User: The target is myosin binding protein C, slow type, and the binder is an antibody Fv, numbered sequentially along each chain.

Target sequence: GSSGSSGTSPPTLLTVDSVTDTTVTMRWRPPDHIGAAGLDGYVLEYCFEGTEDWIVANKDLIDKTKFTITGLPTDAKIFVRVKAVNAAGASEPKYYSQPILVKESGPSSG

Starting design, VH then VL: VH: QVQLQQPGAELVKPGASVKLSCKASGYKSIFAAINWVKQRPGQGLEWIGNIFMFVGNAHYNEKFKNKATLTVDTSSSTAYMQLSSLTSDDSAVYYCANSLRYLEYWGQGTLVTVSA VL: DIVMTQAAPSVPVTPGESVSISCRSSKSTVHFRGHNGLYWFLQRPGQSPQLLIYRASNRASGVPDRFSGSGSGTAFTLRISRVEAEDVGVYYCLQHDDNLKTFGAGTKLELK

Predicted structure:
Amino acid sequence: GSSGSSGTSPPTLLTVDSVTDTTVTMRWRPPDHIGAAGLDGYVLEYCFEGTEDWIVANKDLIDKTKFTITGLPTDAKIFVRVKAVNAAGASEPKYYSQPILVKESGPSSG
Amino acid sequence: QVQLQQPGAELVKPGASVKLSCKASGYKSIFAAINWVKQRPGQGLEWIGNIFMFVGNAHYNEKFKNKATLTVDTSSSTAYMQLSSLTSDDSAVYYCANSLRYLEYWGQGTLVTVSA
Amino acid sequence: DIVMTQAAPSVPVTPGESVSISCRSSKSTVHFRGHNGLYWFLQRPGQSPQLLIYRASNRASGVPDRFSGSGSGTAFTLRISRVEAEDVGVYYCLQHDDNLKTFGAGTKLELK
């Protein structure tokens, strides 16, 4: 993937770990290529379907490869992306390819 | 259907602040961002920033980040923009618009007049 | 910073003619799902802006089919076939890039 301003490629293998009625937990793996400025952490962003305006989910850089977005409205659909960040800036995003419905699964979950 | 209600006009003195409101109604407005747009008389449109009604996150055009402060009151579905340290350059119509379906829904605008 | 350029500040037109309005961006508008973050608005005299075209080529609800958008990347065109008197006003393009929105300076459509 492309490196963006950081010289570091995007995170990889972004997947949905779990969903509740108000949360979405995402999991990923580190970039395949880490540039000279290294890797300080990640920023996870989401947008509501139809808006295309991205909201930063984490207050501080994420130092792991998992993060739970909280406070989401039930029945909303969101898109999610993650960027690797260092002192030189952010990588190009890794996008999750599908919208995510903020709703815990019916019979199998409940 | 989405509706955005704005007061028609505000007359304010230089150096003061004003707080403009944009009341959203309609099912989908709760999940969308409210955008604010400035238009001076006879001039074009300038995007100021937006704020998400549900989560309260805001984004600003760099030009306006020391002029405008965006807030929301989720319980009343109302977005606010406070303009500070007003000068004659701030005299303009200020629109709010909903990001739902790509800024399809606009308020009628509030005319702010800064006059001594 | 993104610069949106509408090179013509005004375009004279005779009712019934077709007209094209151009918009260029200093930065590619192509987003993650492959669409262009480029939008067209009409502001009629004394009115709020009205969305005409989203994602470069899609008409908004209620917009007549004589309005069409085309282009990709950095160069875009709004075409108005069979211009009517109600089409007079100022046409703005907008680029949505990430969370930032940047308007062009506008092109005024005037009857000759």
């Amino acid at each position: 993937g492309s490196s963006g301003s950081s010289g570091t490629s995007p995170p990889t293998l972004l997947t949905v770990d779990s969903v509740t009625d108000t949360t979405v937990t995402m999991r990923w793996r580190p970039p395949d290529h880490i540039g000279a400025a290294g890797l300080d952490g990640y920023v996870l962003e989401y947008c509501f379907e139809g808006t295309e305006d991205w909201i930063v989910a984490n207050k501080d850089l994420i130092d792991k490869t998992k993060f739970t977005i909280t406070g989401l409205p039930t029945d909303a659909k969101i898109f999610v992306r993650v960027k690797a960040v260092n002192a030189a800036g952010a990588s190009e995003p890794k996008y999750y390819s599908q919208p995510i419905l903020v709703k815990e699964s019916g019979p199998s979950s409940g | 259907q989405v509706q955005l209600q704005q007061p028609g006009a505000e007359l304010v003195k230089p150096g003061a602040s004003v707080k403009l409101s944009c009341k959203a109604s309609g099912y989908k407005s709760i999940f969308a961002a409210i955008n604010w747009v400035k238009q001076r008389p006879g001039q074009g449109l300038e995007w100021i920033g937006n704020i998400f009604m549900f989560v309260g996150n805001a984004h600003y055009n760099e030009k306006f980040k020391n002029k405008a402060t965006l807030t929301v009151d989720t319980s009343s579905s109302t977005a606010y923009m406070q303009l500070s340290s007003l000068t004659s350059d701030d005299s303009a119509v200020y629109y709010c618009a909903n990001s739902l379906r790509y800024l399809e829904y606009w308020g009628q605008g509030t005319l702010v007049t800064v006059s001594a | 910073d993104i610069v949106m350029t509408q090179a013509a500040p005004s375009v004279p037109v005779t009712p019934g003619e077709s007209v094209s309005i151009s918009c260029r961006s200093s930065k590619s508008t192509v987003h993650f799902r492959g669409h262009n973050g480029l939008y067209w608005f009409l502001q009629r005299p004394g009115q709020s802006p009205q969305l005409l075209i989203y994602r470069a080529s899609n008409r908004a609800s209620g917009v007549p089919d004589r309005f069409s958008g085309s282009g990709s990347g950095t160069a875009f065109t709004l075409r108005i076939s069979r211009v009517e008197a109600e089409d007079v006003g100022v046409y703005y393009c907008l680029q949505h890039d990430d969370n930032l929105k940047t308007f062009g300076a506008g092109t005024k459509l005037e009857l000759k």

The structures and binding effects discussed here are all computed predictions; none has been measured.

The first mutant carries one change, Asn57Tyr in CDR-H2 of VH. In the starting design, Asn57 rests against the target's Ile55. I would be grateful to learn whether this mutant is expected to keep, gain or lose binding to the target.

Expert: It is likely to gain binding, so it becomes the best design so far. Tyr57 still lies against Ile55, but it now also reaches Val56, touching its side chain and hydrogen-bonding to its backbone. VH His59 picks up contact with Asp53 as well. The likely reason is that a large aromatic ring covers more of this hydrophobic spot than a short polar amide can, while its hydroxyl still allows a hydrogen bond.

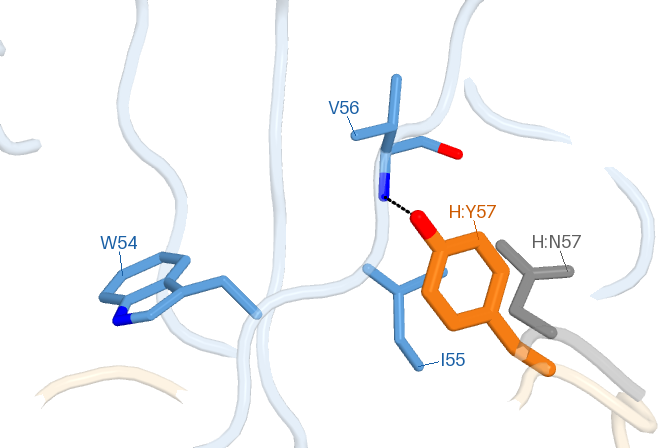
Close-up of VH Asn57Tyr, with the old side chain in gray, the new one in orange and target residues Trp54, Ile55 and Val56 in blue. These views use one predicted model apiece and draw its polar contacts as dashes; the text counts only contacts that most of the models share.

User: The next mutant has a change in each chain: Ile30Tyr in CDR-H1 of VH and His96Arg in CDR-L3 of VL. Ile30 touches the target's Pro73. His96 lies against Glu52, hydrogen-bonds to its backbone and also hydrogen-bonds to Asp53. Could the pair give the binder a tighter hold on the target?

Expert: No, the predicted hold stays similar, and the best design so far is still the one with Tyr57. Tyr30 keeps the contact with Pro73. Arg96 forms salt bridges with Glu52 and Asp53, and VL Tyr39 gains a hydrogen bond to Glu52. Arginine's positive charge suits these two acidic residues, but it replaces histidine's hydrogen bonds, so the exchange may simply balance out.

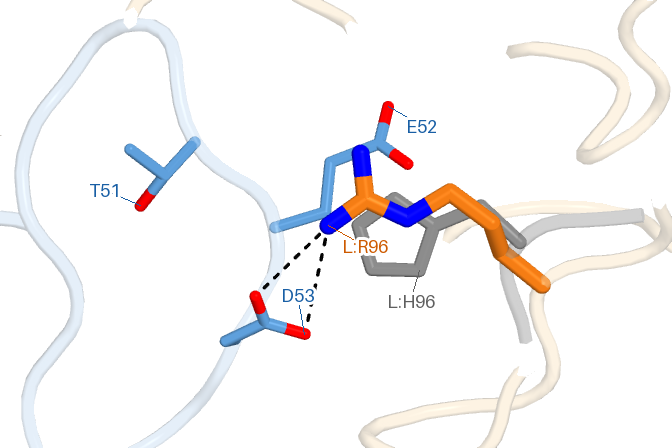
Close-up of VL His96Arg, with target residues Thr51, Glu52 and Asp53.

User: Now a mutant with Phe52Asp in CDR-H2 of VH and Arg33Tyr in CDR-L1 of VL. Phe52 sits among the target's Phe48, Thr51, Asp53 and Ile55, and Arg33 lies along Phe79. What is the expected binding outcome?

Expert: Probably much diminished binding, so the best design so far is unchanged. The model finds no binding pose it can trust for this mutant, which leaves no new contacts to describe for either residue. A plausible cause is that aspartate puts a negative charge where a hydrophobic ring had been, close to the target's own Asp53. Because Arg33Tyr came along with it, the blame can't be assigned with certainty.

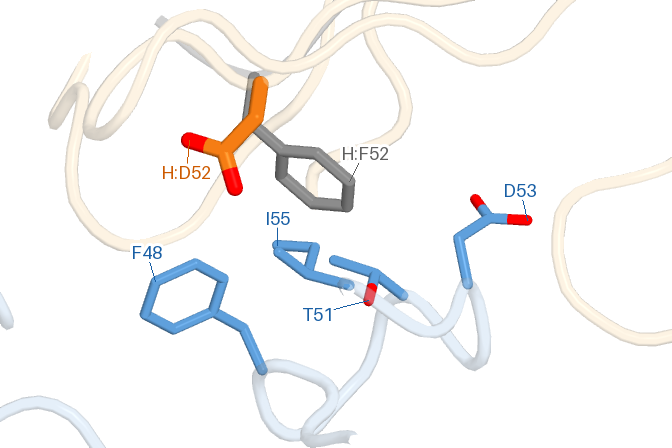
Close-up of VH Phe52Asp laid onto the earlier design's pose, with target residues Phe48, Thr51, Asp53 and Ile55.

User: The next mutant has two VH changes, Phe31Met in CDR-H1 and Asn50Thr in CDR-H2. Phe31 touches the target's Phe48, Pro73 and Ala76, while Asn50 hydrogen-bonds to Asp53. Honestly, is this pair bad news for binding?

Expert: No, the prediction is neutral, and the best design so far stands. That is a little surprising, since the contacts thin out. Met31 reaches only Ala76, and Thr50 makes only slight contact with Asp53. Elsewhere in VH, His59 loses its hydrogen bond to the backbone of Trp54 and Arg101 loses its contact with Gly50. The contacts alone don't explain why binding is expected to hold up.

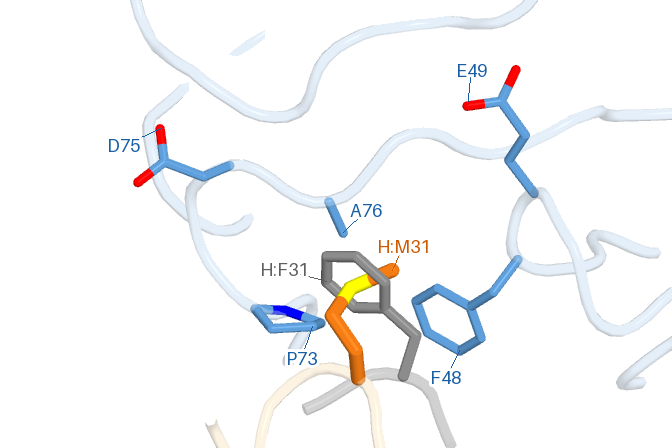
Close-up of VH Phe31Met, with target residues Phe48, Glu49, Pro73, Asp75 and Ala76.

User: Back to VH position 52, this time with a single change, Phe52Trp. The phenylalanine being replaced still touches the target's Phe48, Thr51, Asp53 and Ile55. If this mutant were made, would it lose grip on the target?

Expert: Yes, its grip is predicted to loosen badly, and the best design so far keeps Phe52. Again the model settles on no dependable pose, so there are no new contacts to compare. Tryptophan is aromatic and largely hydrophobic, like phenylalanine, so lost hydrophobic character is an unlikely explanation. Its extra bulk is the better suspect: the space around this position may be too tight for it.

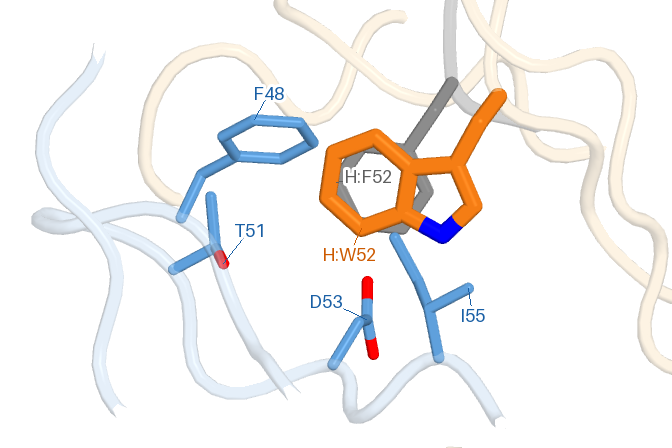
Close-up of VH Phe52Trp, with target residues Phe48, Thr51, Asp53 and Ile55.

User: The next mutant has one change in CDR-H1 of VH, Ile30Leu. Ile30 touches only the target's Pro73. If we introduced it, should we expect the binder to improve?

Expert: No, expect no meaningful change, and the best design so far remains in place. Leu30 has no steady contact with the target in the model, and VH Arg101 loses its contact with Gly50. Since the contact with Pro73 can go at no predicted cost, this position probably sits at the edge of the interface and contributes little.

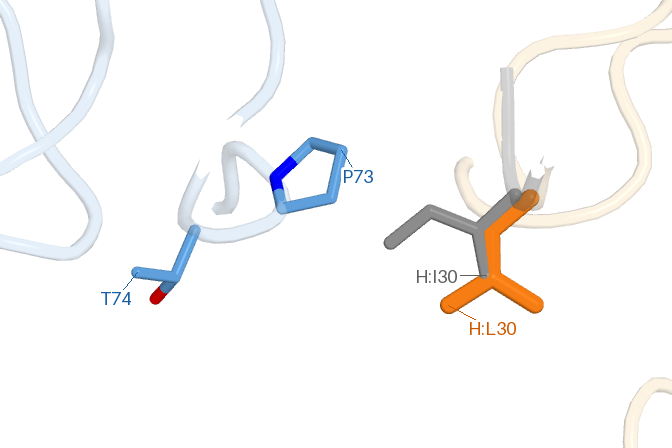
Close-up of VH Ile30Leu, with target residues Pro73 and Thr74.

User: Next comes a mutant with Tyr57Asp in CDR-H2 of VH and Phe32Tyr in CDR-L1 of VL. Tyr57 touches the target's Ile55 and Val56 and hydrogen-bonds to the backbone of Val56. Phe32 sits among Trp54, Phe79 and Tyr95. Is this mutant expected to keep, gain or lose binding?

Expert: It is likely to lose binding, and by a large margin, so the best design so far keeps both original residues. No reliable pose emerges, and the new contacts are therefore unknown. At position 57, a small charged side chain is a poor match for the hydrophobic Ile55 and Val56, which may account for much of the loss. Phe32Tyr only adds a hydroxyl, but in an aromatic pocket that could matter too, and nothing here separates the two changes.

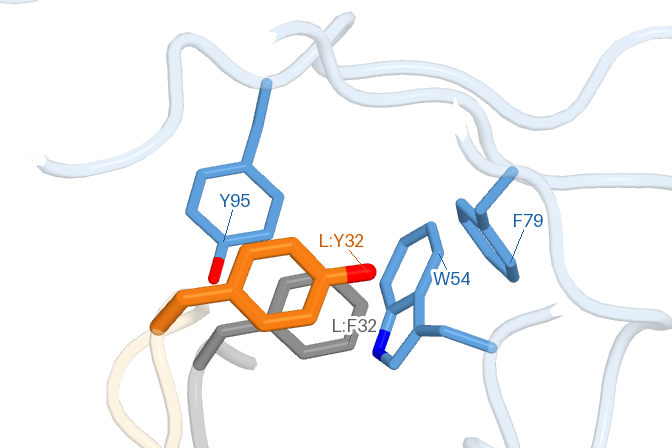
Close-up of VL Phe32Tyr, with target residues Trp54, Phe79 and Tyr95.

User: Position 52 of VH again, now as Phe52Ile, together with Lys101Arg in CDR-L3 of VL. Phe52 has the same four neighbors as before, Phe48, Thr51, Asp53 and Ile55, and Lys101 forms a salt bridge with Asp53. Could this pair give the binder a tighter hold on the target?

Expert: Yes, a tighter hold is predicted, and this mutant becomes the best design so far. Ile52 touches fewer residues, just Asp53 and Ile55, while Arg101 keeps the salt bridge with Asp53. VL His96 loses its hydrogen bond to Asp53. Isoleucine may suit the spot because it stays hydrophobic with less bulk, which would also fit the poor forecast for tryptophan. Still, the two changes came together, so the gain can't be credited to either one.

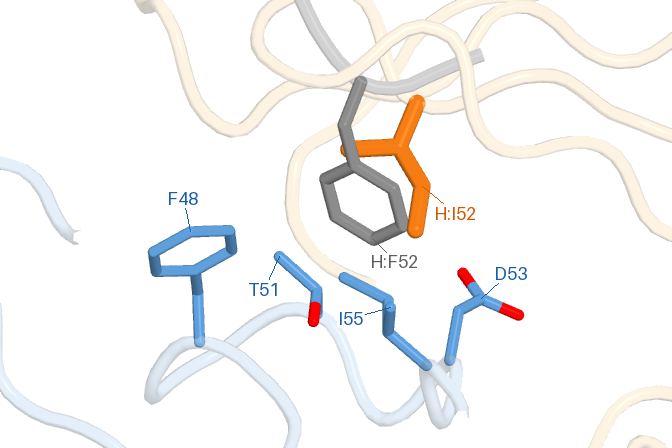
Close-up of VH Phe52Ile, with target residues Phe48, Thr51, Asp53 and Ile55.

User: Building on that design, the next mutant has two VH changes, Phe31Asn in CDR-H1 and Asn50Tyr in CDR-H2. Phe31 touches the target's Phe48, Pro73 and Ala76, and Asn50 hydrogen-bonds to Asp53. What is the expected binding outcome?

Expert: Probably strongly diminished binding, so the best design so far is retained. Asn31 keeps only Phe48. Tyr50 lies against Asp53 and hydrogen-bonds to the backbone of Trp54, and VL His35 gains a hydrogen bond to Glu52. In exchange, VH Ile52 loses Asp53, and VH His59 loses both Asp53 and its hydrogen bond to the Trp54 backbone. One reading is that the larger Tyr50 takes over contacts its neighbors had been making, though the polar Asn31 may be just as much to blame.

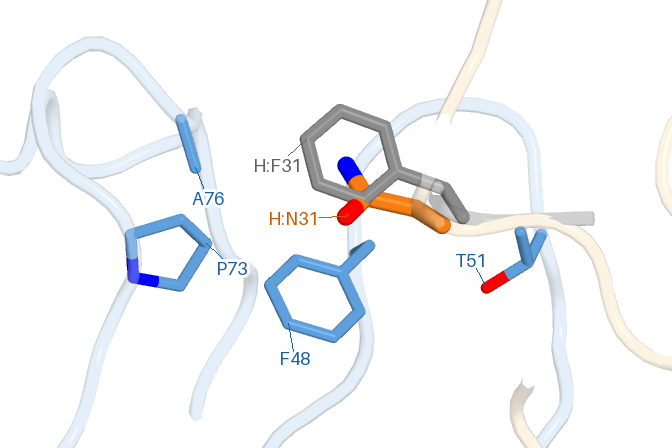
Close-up of VH Phe31Asn, with target residues Phe48, Thr51, Pro73 and Ala76.

User: Next, two changes within CDR-H2 of VH: Val55Ser and Tyr57Leu. In the current model Val55 touches the target's Phe48, and Tyr57 touches Ile55. Is this mutant bad news for binding?

Expert: Yes, binding is predicted to suffer, and the best design so far is not replaced. Ser55 and Leu57 both lie against Ile55. VH Arg101 gains a hydrogen bond to the backbone of Gly50, VL His96 gains one to Glu52, and VL Asn99 gains contact with Asp53. The only loss elsewhere is VH His59's contact with Asp53. With that many gains, the contacts don't explain the decline, and the two changes can't be told apart.

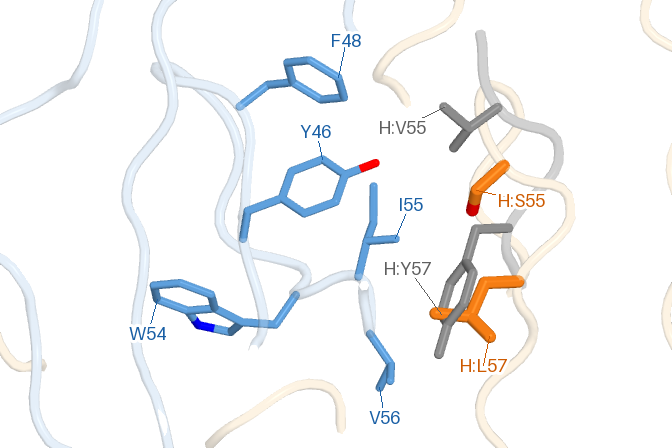
Close-up of VH Tyr57Leu and Val55Ser, with target residues Tyr46, Phe48, Trp54, Ile55 and Val56.

User: Moving to CDR-H3 of VH, the next mutant combines Leu100Ile and Arg101Leu. Leu100 only grazes the target's Gly50 and Thr51, while Arg101 rests against Gly50. Would this mutant lose grip on the target?

Expert: No, its grip is predicted to stay about the same, and the best design so far carries on as it was. Ile100 grazes the same two residues, and Leu101 makes only light contact with Gly50. The side chains being replaced probably contribute little in this design, so exchanging them for other hydrophobic ones costs little.

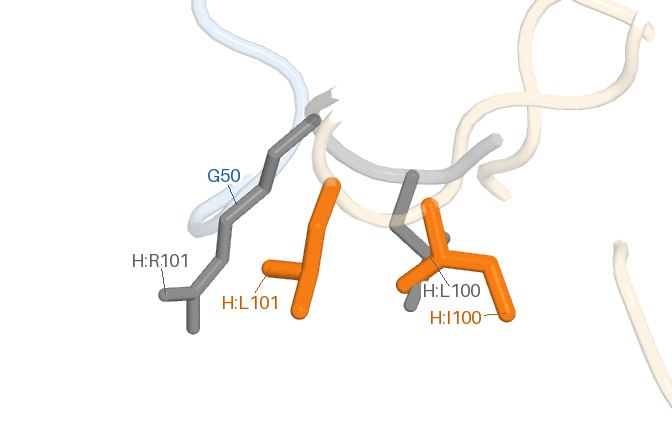
Close-up of VH Arg101Leu and Leu100Ile, with target residue Gly50.

User: Now a single change in CDR-L3 of VL, Arg101Trp. Arg101 forms a salt bridge with the target's Asp53. If we introduced it, should we expect the binder to improve?

Expert: No, expect a decline, with Arg101 staying in the best design so far. Trp101 does hydrogen-bond to Asp53, and VL His96 regains a hydrogen bond to the same residue. Neither seems to make up for the missing positive charge, which is the likely reason: an acidic side chain is generally better matched by a basic partner than by a neutral aromatic one.

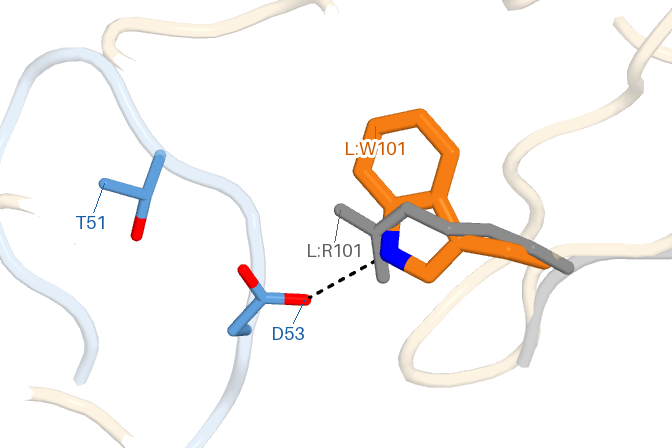
Close-up of VL Arg101Trp, with target residues Thr51 and Asp53.

User: Staying in CDR-L3 of VL, the next mutant pairs Asp98Asn with Asn99Asp. Asp98 forms a salt bridge with the target's Arg81. Asn99 lies against Trp54 and hydrogen-bonds to its backbone. Is this mutant expected to keep, gain or lose binding?

Expert: It is likely to lose a great deal of binding, so the best design so far keeps Asp98 and Asn99. Asn98 still hydrogen-bonds to Arg81, but the salt bridge is gone. Asp99 makes only faint contact with Glu52, Asp53 and Trp54. In effect the negative charge moves from a place facing a basic residue to one beside two acidic residues, which probably hurts at both ends. The two changes weren't tried separately, so their shares are unknown.

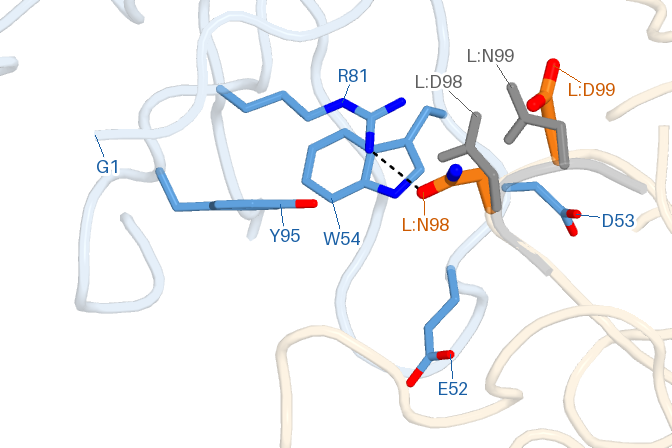
Close-up of VL Asp98Asn and Asn99Asp, with target residues Gly1, Glu52, Asp53, Trp54, Arg81 and Tyr95.

User: Two VH changes come next, Phe54Trp in CDR-H2 and Leu100Tyr in CDR-H3. Phe54 lies against the target's Pro73, and Leu100 only grazes Gly50 and Thr51. Could they give the binder a tighter hold?

Expert: No, the hold is predicted to stay similar, leaving the best design so far as it is. On paper the contacts look richer: Trp54 keeps Pro73 and adds a hydrogen bond to the backbone of Gly71, while residue 100 now forms a backbone-to-backbone hydrogen bond with Thr51. Why these additions bring no expected benefit isn't clear from the contacts.

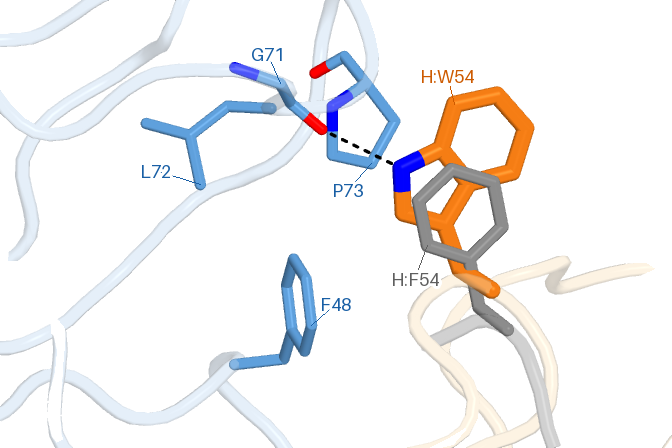
Close-up of VH Phe54Trp, with target residues Phe48, Gly71, Leu72 and Pro73.

User: The same CDR-H3 pair of VH is changed again, this time as Leu100Asp and Arg101Tyr. As before, Leu100 grazes Gly50 and Thr51, and Arg101 rests against Gly50. What is the expected binding outcome?

Expert: Probably improved binding, and this mutant becomes the best design so far. Asp100 still only grazes Gly50 and Thr51. Tyr101 lies across Gly50, Thr51 and Glu52, and its backbone hydrogen-bonds to the backbone of Gly50. The wider contact of the tyrosine ring is the likeliest source of the gain, but Asp100 arrived with it and may have helped.

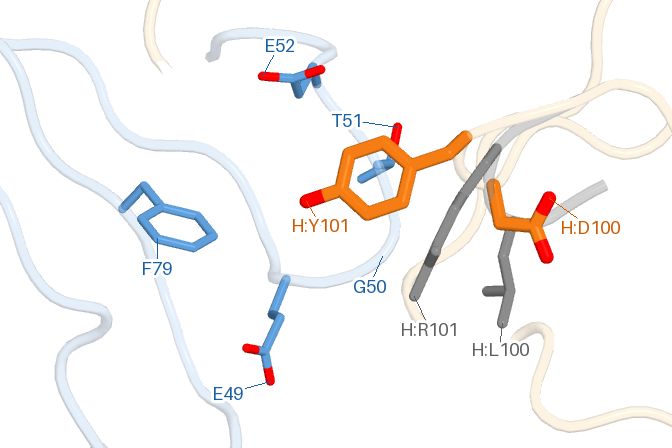
Close-up of VH Arg101Tyr and Leu100Asp, with target residues Glu49, Gly50, Thr51, Glu52 and Phe79.

User: From there, the next mutant has one change in CDR-L3 of VL, His96Asn. His96 lies against the target's Glu52 and hydrogen-bonds to its backbone. Is that bad news for binding?

Expert: Yes, binding is predicted to suffer, so His96 stays in the best design so far. Asn96 hydrogen-bonds to Glu52 but no longer lies against it. In VH, Val55 loses Ile55, Tyr57 exchanges its contact with Val56 for a hydrogen bond to that residue's backbone, and Tyr101 loses its backbone bond to Gly50. VL Asp98 gains a salt bridge with Lys83 but also comes close to Glu45, which carries the same charge. The simplest explanation is that the smaller asparagine covers Glu52 less well than histidine does.

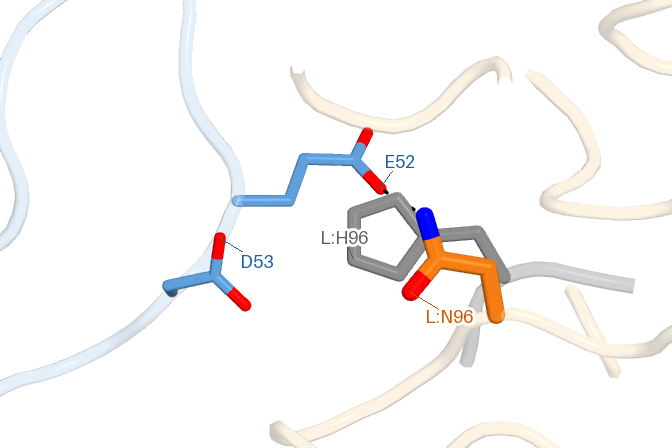
Close-up of VL His96Asn, with target residues Glu52 and Asp53.

User: The next mutant repeats VL His96Asn and adds Phe31Leu in CDR-H1 of VH. Phe31 touches the target's Phe48, Pro73 and Ala76, and His96 has the Glu52 contacts just described. Would this mutant lose grip on the target?

Expert: Yes, its grip is predicted to loosen, and the best design so far is again kept. Leu31 holds Phe48 and Pro73 but not Ala76, and Asn96 again hydrogen-bonds to Glu52. VL Asn99 gains Asp53, while VH Val55 loses Ile55 and VH Tyr101 loses both Glu52 and its backbone bond to Gly50. His96Asn is expected to weaken binding by itself, so Leu31 need not be at fault, but it evidently doesn't rescue the design.

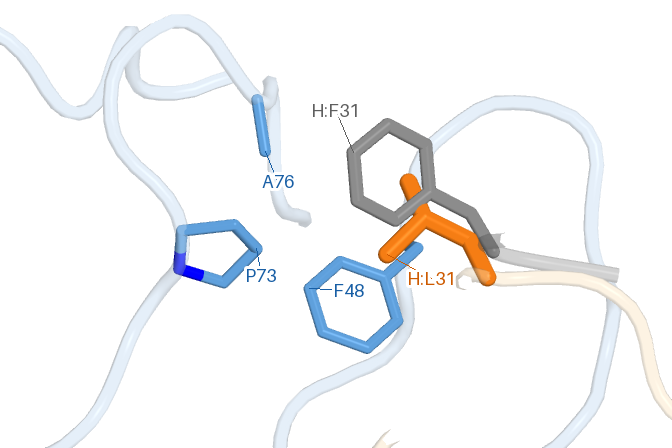
Close-up of VH Phe31Leu, with target residues Phe48, Pro73 and Ala76.

User: Which design comes out on top?

Expert: The mutant with Asp100 and Tyr101 in VH, which also carries VH Ile52 and Tyr57 and VL Arg101. It is predicted to bind far better than the starting design, though the model is only moderately confident in its interface.

Overall best design, VH then VL: VH: QVQLQQPGAELVKPGASVKLSCKASGYKSIFAAINWVKQRPGQGLEWIGNIIMFVGYAHYNEKFKNKATLTVDTSSSTAYMQLSSLTSDDSAVYYCANSDYYLEYWGQGTLVTVSA VL: DIVMTQAAPSVPVTPGESVSISCRSSKSTVHFRGHNGLYWFLQRPGQSPQLLIYRASNRASGVPDRFSGSGSGTAFTLRISRVEAEDVGVYYCLQHDDNLRTFGAGTKLELK

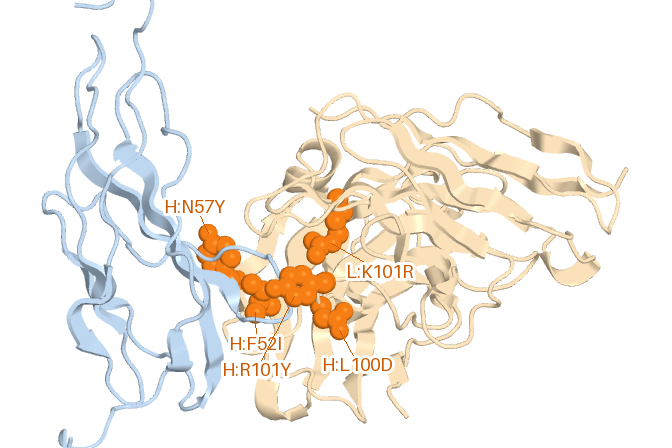
The whole final complex, with the target in pale blue, the binder in pale orange and the side chains that differ from the start shown as orange spheres.

User: So what does this target want from a binder?

Expert: The predictions favor hydrophobic side chains from VH and well-placed charge from VL. In VH, position 57 wants a tyrosine against Ile55 and Val56; that change helps by itself. Position 52 seems to want a hydrophobic side chain of modest size: tryptophan alone is strongly disfavored, while isoleucine's benefit came alongside VL Arg101. Tyrosine at 101 looks good across Gly50, Thr51 and Glu52, with Asp100 sharing the credit. Phenylalanine at 31 remains the safe choice against Phe48, Pro73 and Ala76, although methionine held up in a pair.

In VL, position 101 should carry a positive charge for Asp53, and position 96 should keep its histidine at Glu52; arginine there was tolerated in a pair, but asparagine was not. Asp98 facing Arg81 and Asn99 beside Trp54 are best left alone.

The thing to avoid is negative charge beside Glu52 and Asp53 or against the hydrophobic Ile55, though each such case came with a second change. VH positions 30 and 54 look more forgiving, so they offer room to vary but little expected gain.